Q: The target is a hemerythrin family protein from an Omnitrophica bacterium: MDKLLWDEEAYATGFDTIDQQHKKLFEFINELGDNIETEQAQEEIEAYLAFLNDYIKNHFGQEENCMAANHCPFAQKNCDAHNKFIRAYENFTDRFRSGDGSMDLAVELHTMLRNWTVHHICRIDSHMRECYTDWTFADAAS

The starting nanobody, numbered sequentially like the target, is: QVQLVESGGGLVQAGGSLRLSCAASGSLSNVKYLGWYRQAPGKQRELVAAIFLEDYTFYADSVKGRFTLSRDNAKNTVYLQMNSLKPEDTAVYYCNVRLRRSYWGQGTQVTVSS

Structure prediction before any mutation:
């Protein structure tokens, strides 16, 4: 499966904590691909998907808090995109647990996760730099 | 080829503590993940705790705050400290390590009496 590679110019948001979480998310997505390609037992893939769901939700919460604290105008759009993704992710993991074509479902989930993550970071998260700059000027008056 | 040997299981009263150990026959420095599963009678084996990609640790909801996963790379050993044990924690506990492929121990019994 194709590997996600971090490209600072393409993906960096300018918020160090968020950028480190995105780098780590790339590593976890790549490891999921390796787990599928090496045909790990279903219980091990299920455990990995549960871990990854927890990681993603925590990351989304921190990103949303960062956008809210910096008054980003796209904060609601970002939150809506995150909720949509989590519903889709959990629907896939429920279907995987039912055993309905599990390896094909795992490949489909990995593809969705990989593609969604890159597009989301490039289209929404790249604008966080603009929010940080404006917030910094406003805070100087306090 | 990695062999895993669990130890530290036994009988303990509810509210008590146990420390499980998993000794590996080879280096754990390049593992993709390592941790513990458990299987209660009549149930599917479930993840208890694991370290994913170096030091990211995940715990099942049922054990958060009570169990602590750690490792000693010099001894090639993984530990599970289990505190505030409940009868529901009664199971066979299995060490699991992922390198190129998955390796499993034979398991150690933990029994928590009410």
């Amino acid at each position: 499966m194709d590997k996600l590679l971090w490209d600072e110019e393409a993906y960096a948001t300018g918020f160090d904590t968020i950028d480190q979480q995105h780098k780590k998310l790339f590593e976890f997505i790549n490891e999921l691909g390796d787990n599928i390609e090496t045909e790990q037992a279903q219980e091990e893939i299920e455990a990995y998907l549960a871990f990854l769901n927890d990681y993603i939700k925590n990351h989304f919460g921190q990103e949303e808090n960062c956008m809210a604290a910096n008054h980003c105008p796209f904060a609601q759009k970002n939150c809506d995109a995150h909720n949509k993704f989590i519903r889709a992710y959990e629907n896939f993991t429920d279907r995987f647990r039912s055993g309905d074509g599990s390896m094909d479902l795992a490949v489909e989930l990995h593809t969705m996760l990989r593609n969604w993550t890159v597009h989301h970071i490039c289209r929404i998260d790249s604008h966080m730099r603009e929010c940080y700059t404006d917030w910094t000027f406003a805070d100087a008056a306090s | 080829q990695v062999q895993l040997v669990e130890s530290g299981g036994g009988l303990v009263q509810a509210g008590g503590s146990l420390r499980l150990s998993c000794a590996a026959s080879g280096s754990l420095s390049n593992v993709k993940y390592l941790g513990w599963y458990r299987q209660a009678p009549g149930k599917q084996r479930e993840l208890v705790a694991a370290i994913f990609l170096e030091d990211y640790t995940f715990y099942a909801d049922s054990v958060k705050g009570r169990f602590t996963l750690s490792r000693d790379n010099a001894k090639n050993t993984v530990y599970l400290q289990m505190n505030s044990l409940k009868p529901e924690d009664t199971a066979v506990y299995y060490c699991n390590v992922r390198l190129r492929r998955s390796y499993w121990g034979q398991g150690t019994q933990v029994t928590v009496s009410s």

A: All structures and effects here come from comparing computed models of the complex, not from measurements.

Q: The binder's Y56, in CDR2, rests against the target's F28, F51 and Y55. What does Y56->L do?

A: It is expected to reduce affinity sharply, so tyrosine stays. The variant cannot be placed reliably on the target. Leucine is still hydrophobic, but it may lack the reach and flat surface that suit this aromatic patch.

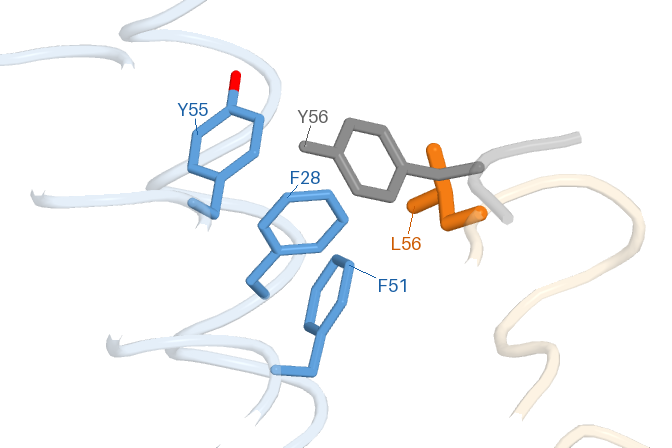
Y56->L is shown by target F28, F51 and Y55, with the old side chain gray, the new one orange and target residues blue. Throughout, dashed lines are the polar contacts of just the one model drawn; the discussion ignores those that don't recur across predictions.

Q: In CDR3, R98 hydrogen-bonds to target T38 and lies against Q40. How does R98->H fare?

A: This variant comes out far behind in the prediction and is dropped. Its position on the target is uncertain. Histidine is shorter and mostly neutral, probably a poor substitute for arginine on so acidic a surface.

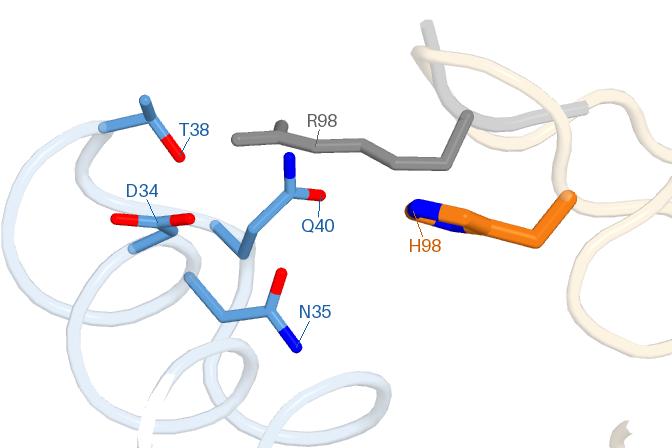
R98->H is shown with target D34, N35, T38 and Q40.

Q: F52 in CDR2 touches the target's Y48 and F51. What about F52->L?

A: The variant is predicted to bind much more weakly, and the parent stands. No dependable arrangement of the complex emerges, so there are no new contacts to explain why leucine does so poorly.

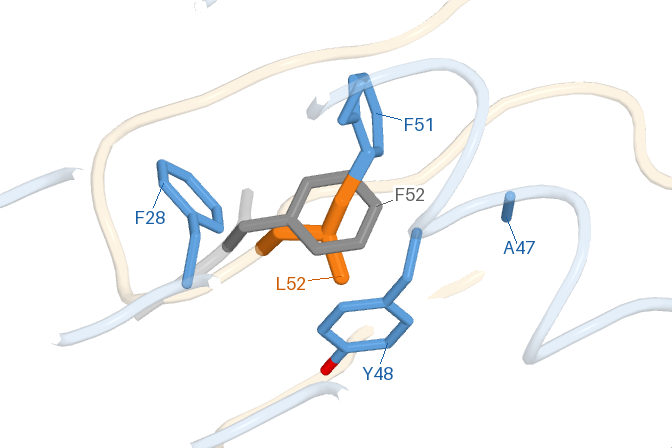
F52->L appears beside target F28, A47, Y48 and F51.

Q: And Y56->R, at the tyrosine that meets target F28, F51 and Y55?

A: That is expected to be a far weaker binder, and it is set aside. The prediction leaves its placement unresolved. Since neither leucine nor arginine can stand in, the aromatic ring of tyrosine probably matters here.

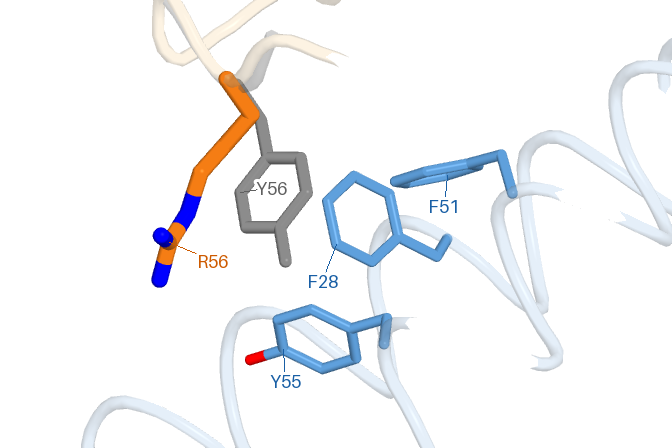
Y56->R is laid onto the parent's pose, near target F28, F51 and Y55.

Q: Y33 in CDR1 hydrogen-bonds to target E44. What follows from Y33->H?

A: It is expected to enhance affinity, and this variant becomes the parent. H33 only grazes target E31, N35 and Q40, while the binder's Y37 gains contact with target E43, and its Y56 with target K24. The smaller ring may let neighboring residues settle closer.

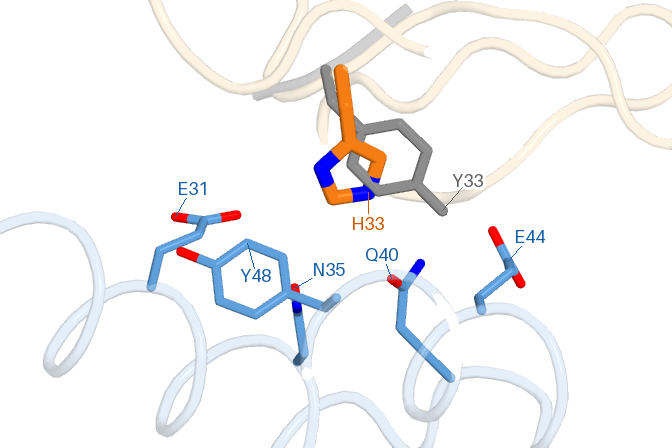
Y33->H is shown among target E31, N35, Q40, E44 and Y48.

Q: With H33 in place, what does F52->I do to the residue lying against target Y48 and F51?

A: The variant is predicted to bind more tightly, so the parent now carries Y33->H + F52->I. I52 just brushes target A47 and F51, and the binder shifts. Its K32 trades a salt bridge with target E31 for one with E27, H33 hydrogen-bonds to target E44, and Y37 to target Q40. The binder's Y37 and L47 both leave target A47.

The benefit seems to come from this repositioning. Isoleucine branches nearer the backbone than leucine, which may explain their opposite outcomes, but the two mutations also have different parents.

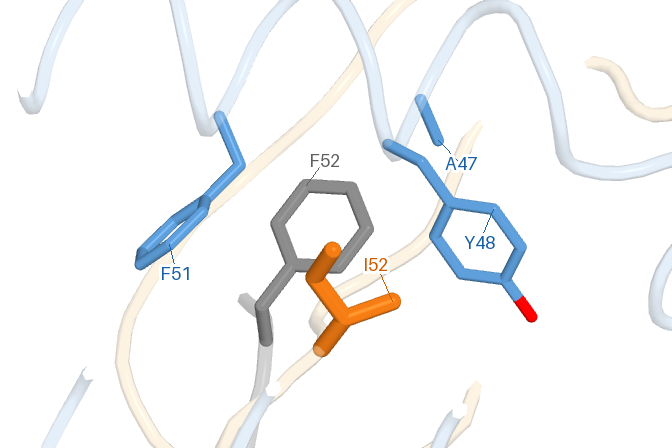
F52->I appears with target A47, Y48 and F51.

Q: In this parent, D55 of CDR2 forms a salt bridge with target K24. What happens with D55->E?

A: It comes out behind in the prediction, so aspartate stays. The bridge survives and the binder's I52 meets target Y48, but its E54 approaches the like-charged target E27, and its Y37 no longer rests on target Q40. The longer side chain may hold the loop in a less favorable position.

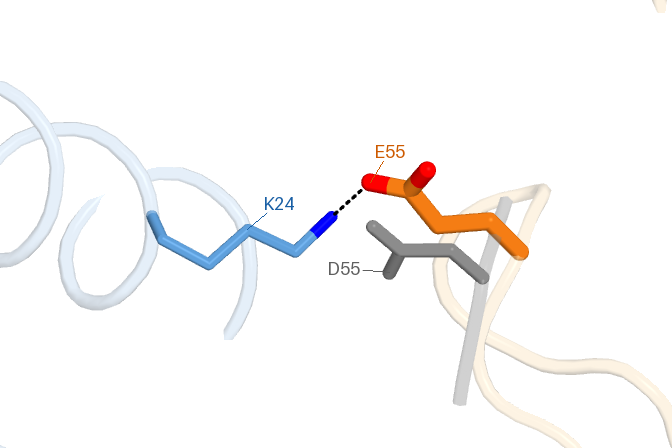
D55->E is shown with target K24.

Q: The binder's R98 now makes salt bridges with target E31 and E44 and touches N35 and Q40. How does R98->K compare?

A: Predicted affinity is essentially unchanged, and the parent keeps arginine. Lysine retains the bridge to target E44, still touches N35 and Q40, and hydrogen-bonds to N35. Target E31 loses its bridge but gains hydrogen bonds from the binder's H33 and L53 backbone. Either long, positive side chain appears to serve.

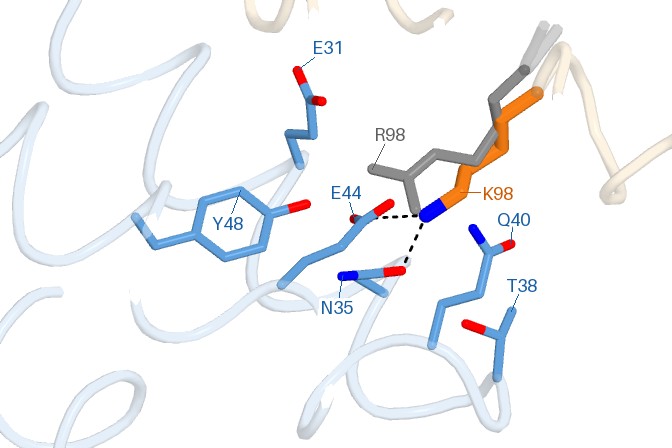
R98->K is shown among target E31, N35, T38, Q40, E44 and Y48.

Q: What about R98->D, at the same arginine bridging target E31 and E44?

A: This mutation is expected to reduce affinity and is not kept. D98 finds no lasting partner. The binder's L99 picks up target N35 and Q40, but its Y37 loses target Q40 and E43, and its E54 nears target E27. The target's glutamates probably repel the aspartate.

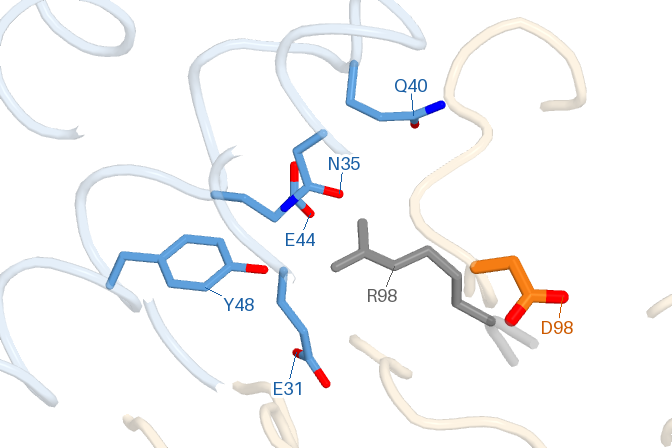
R98->D appears with target E31, N35, Q40, E44 and Y48.

Q: F58 in CDR2 lies across the target's E46, A47 and A50. What is the effect of F58->S?

A: The variant is predicted to bind far more weakly, so F58 remains. Serine hardly reaches target F51, and the binder slides. New contacts form with target E31, E44 and A47, but the links from binder K32, H33 and Y37 to target E27, E44 and Q40, respectively, break. The large ring likely steadies the binder by covering the small alanines on this helix.

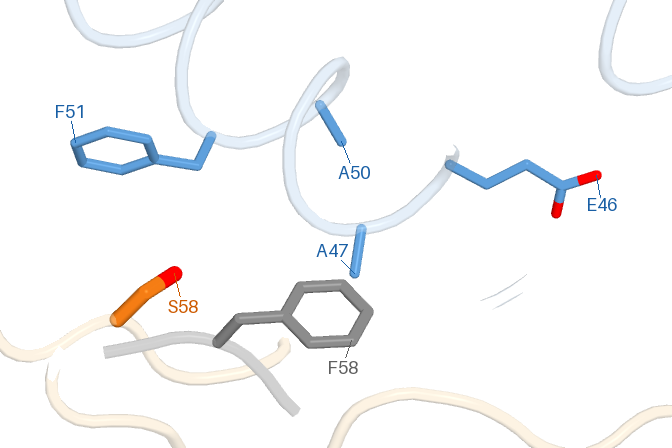
F58->S is shown beside target E46, A47, A50 and F51.

Q: How does R98->S do, given the arginine's contacts with target E31, N35, Q40 and E44?

A: It falls far behind the parent in the prediction and is discarded. No trustworthy binding geometry results. Serine presumably has neither the length nor the charge to engage those glutamates.

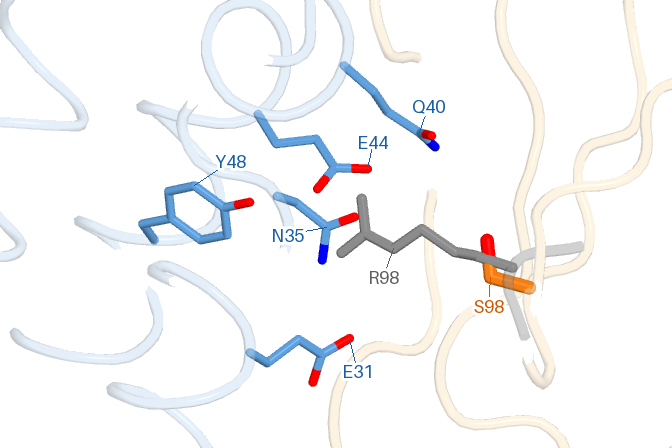
R98->S is laid onto the parent's pose, with target E31, N35, Q40, E44 and Y48.

Q: And F58->D, where the ring covers target E46, A47 and A50?

A: A much weaker binder is expected, leaving the parent as it is. The modelled complex is too uncertain to read contacts from. Like serine, aspartate gives up a broad nonpolar surface, and it may also be repelled by target E46.

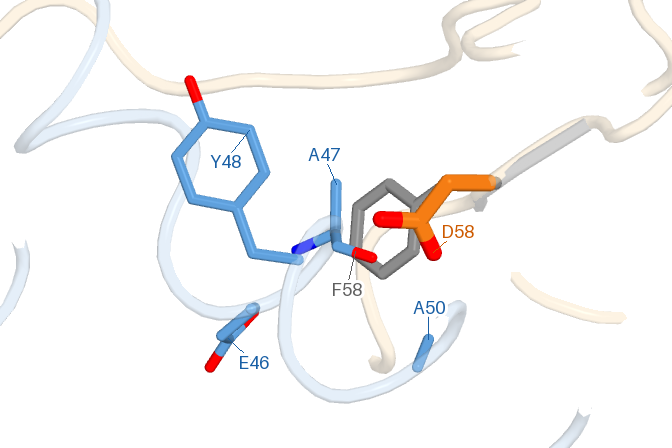
F58->D is laid onto the parent's pose, by target E46, A47, Y48 and A50.

Q: L53 in CDR2 nestles against target E27, F28 and F51, and its backbone hydrogen-bonds to K24. What does L53->F give?

A: This variant is predicted to bind more weakly, so leucine stays. Phenylalanine keeps target F28 and F51 but touches E31 in place of E27. The backbone hydrogen bond goes, as does the bridge from binder K32 to target E27. The ring may be too bulky to fit without moving its neighbors.

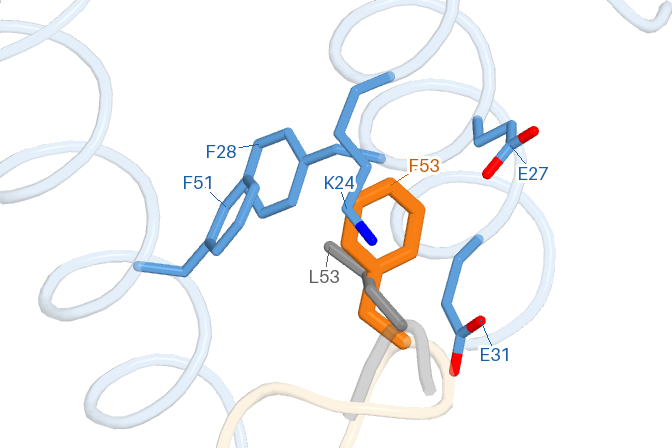
L53->F appears among target K24, E27, F28, E31 and F51.

Q: What about D55->G, at the aspartate paired with target K24?

A: It is expected to reduce affinity greatly and is not carried forward. Glycine makes no stable contact. The binder also loses the L53 backbone bond to target K24, the K32 bridge to target E27 and the Y37 packing against target Q40, while its E54 nears target E27. Taken with the glutamate variant, this suggests that both the charge and the length of aspartate help position CDR2.

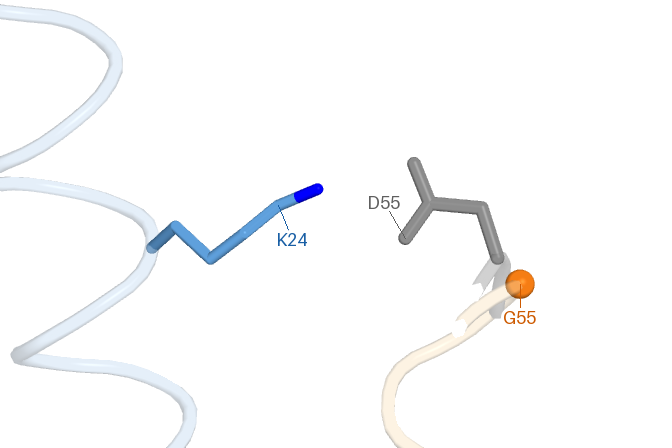
D55->G is shown next to target K24.

Q: How does R98->P turn out, replacing the side chain that pairs with target E31 and E44?

A: The prediction puts it far behind, and arginine is retained. The binder sits differently on the target, with P98 against target F51. Proline removes the charge and restricts the backbone, and either could undo the parent's arrangement.

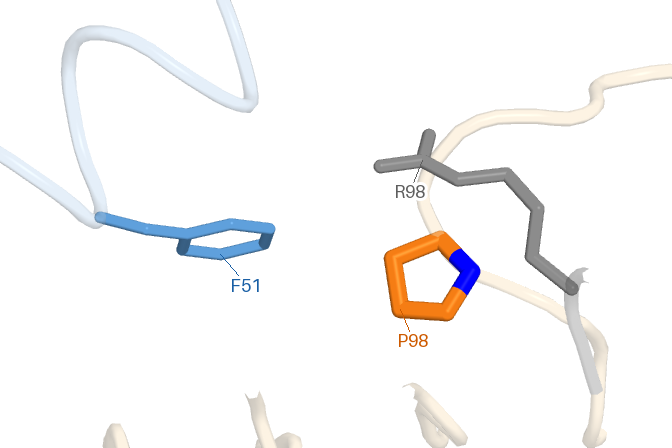
R98->P is shown near target F51, with the parent laid onto the new pose.

Q: K32 in CDR1 has a salt bridge to target E27. What does K32->Y do?

A: The variant is expected to be a weaker binder, so lysine stays. Tyrosine only skims target E31. The binder's H33 gains packing against target E44, while its Y37 loses packing against target Q40. A neutral ring apparently cannot make up for the charge pair.

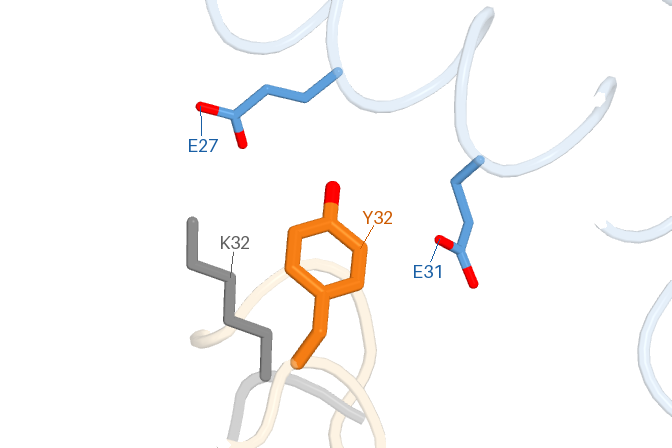
K32->Y appears with target E27 and E31.

Q: And L53->K, at the leucine that contacts target K24, E27, F28 and F51?

A: It is predicted to bind much more weakly, and the parent is kept. Where this variant would sit is unclear. Although target E27 is close, lysine would probably bury a charge against F28 and F51.

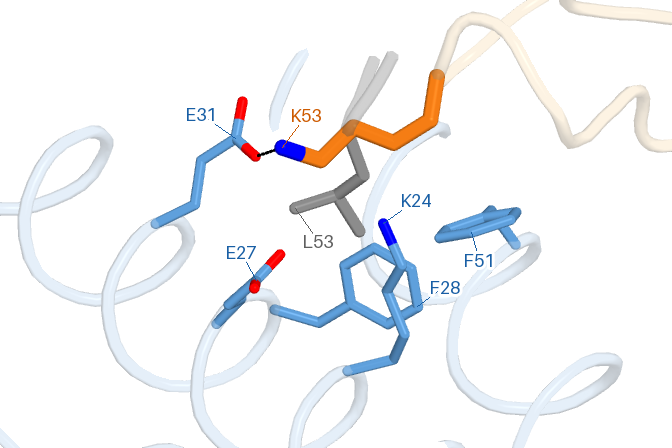
L53->K is shown with target K24, E27, F28, E31 and F51.

Q: Which design is best overall?

A: Y33->H + F52->I, which is predicted to bind far more tightly than the starting nanobody, with moderate confidence in the modelled interface. Its sequence is: QVQLVESGGGLVQAGGSLRLSCAASGSLSNVKHLGWYRQAPGKQRELVAAIILEDYTFYADSVKGRFTLSRDNAKNTVYLQMNSLKPEDTAVYYCNVRLRRSYWGQGTQVTVSS

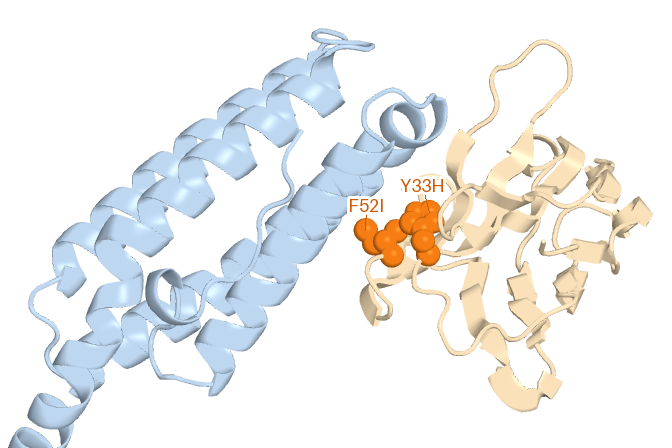
The whole final complex shows the target in pale blue, the binder in pale orange and the side chains of Y33->H + F52->I as orange spheres.

Q: What does this target want from a binder?

A: The predictions favor matching the charges on its helices while covering the nonpolar patch between them. On the acidic side, that means lysine at binder position 32 for target E27, arginine or lysine at 98 near target E31 and E44, and framework R45, which no variant tests, for target E43. The target's K24 is best met by a short, acidic aspartate at 55.

Around the target's F28, A47, A50 and F51, they favor leucine at 53 and aromatic rings at 56 and 58. Histidine at 33 and then isoleucine at 52 seem to help by changing how the binder sits. In that arrangement, its H33 and Y37 hydrogen-bond to target E44, and its Y37, N96 and S102 to target Q40.

The predictions argue against short or acidic residues at 98, losing the rings at 56 or 58, added bulk or positive charge at 53, giving up the charge at 32 or 55, and changes that bring the binder's E54 toward target E27.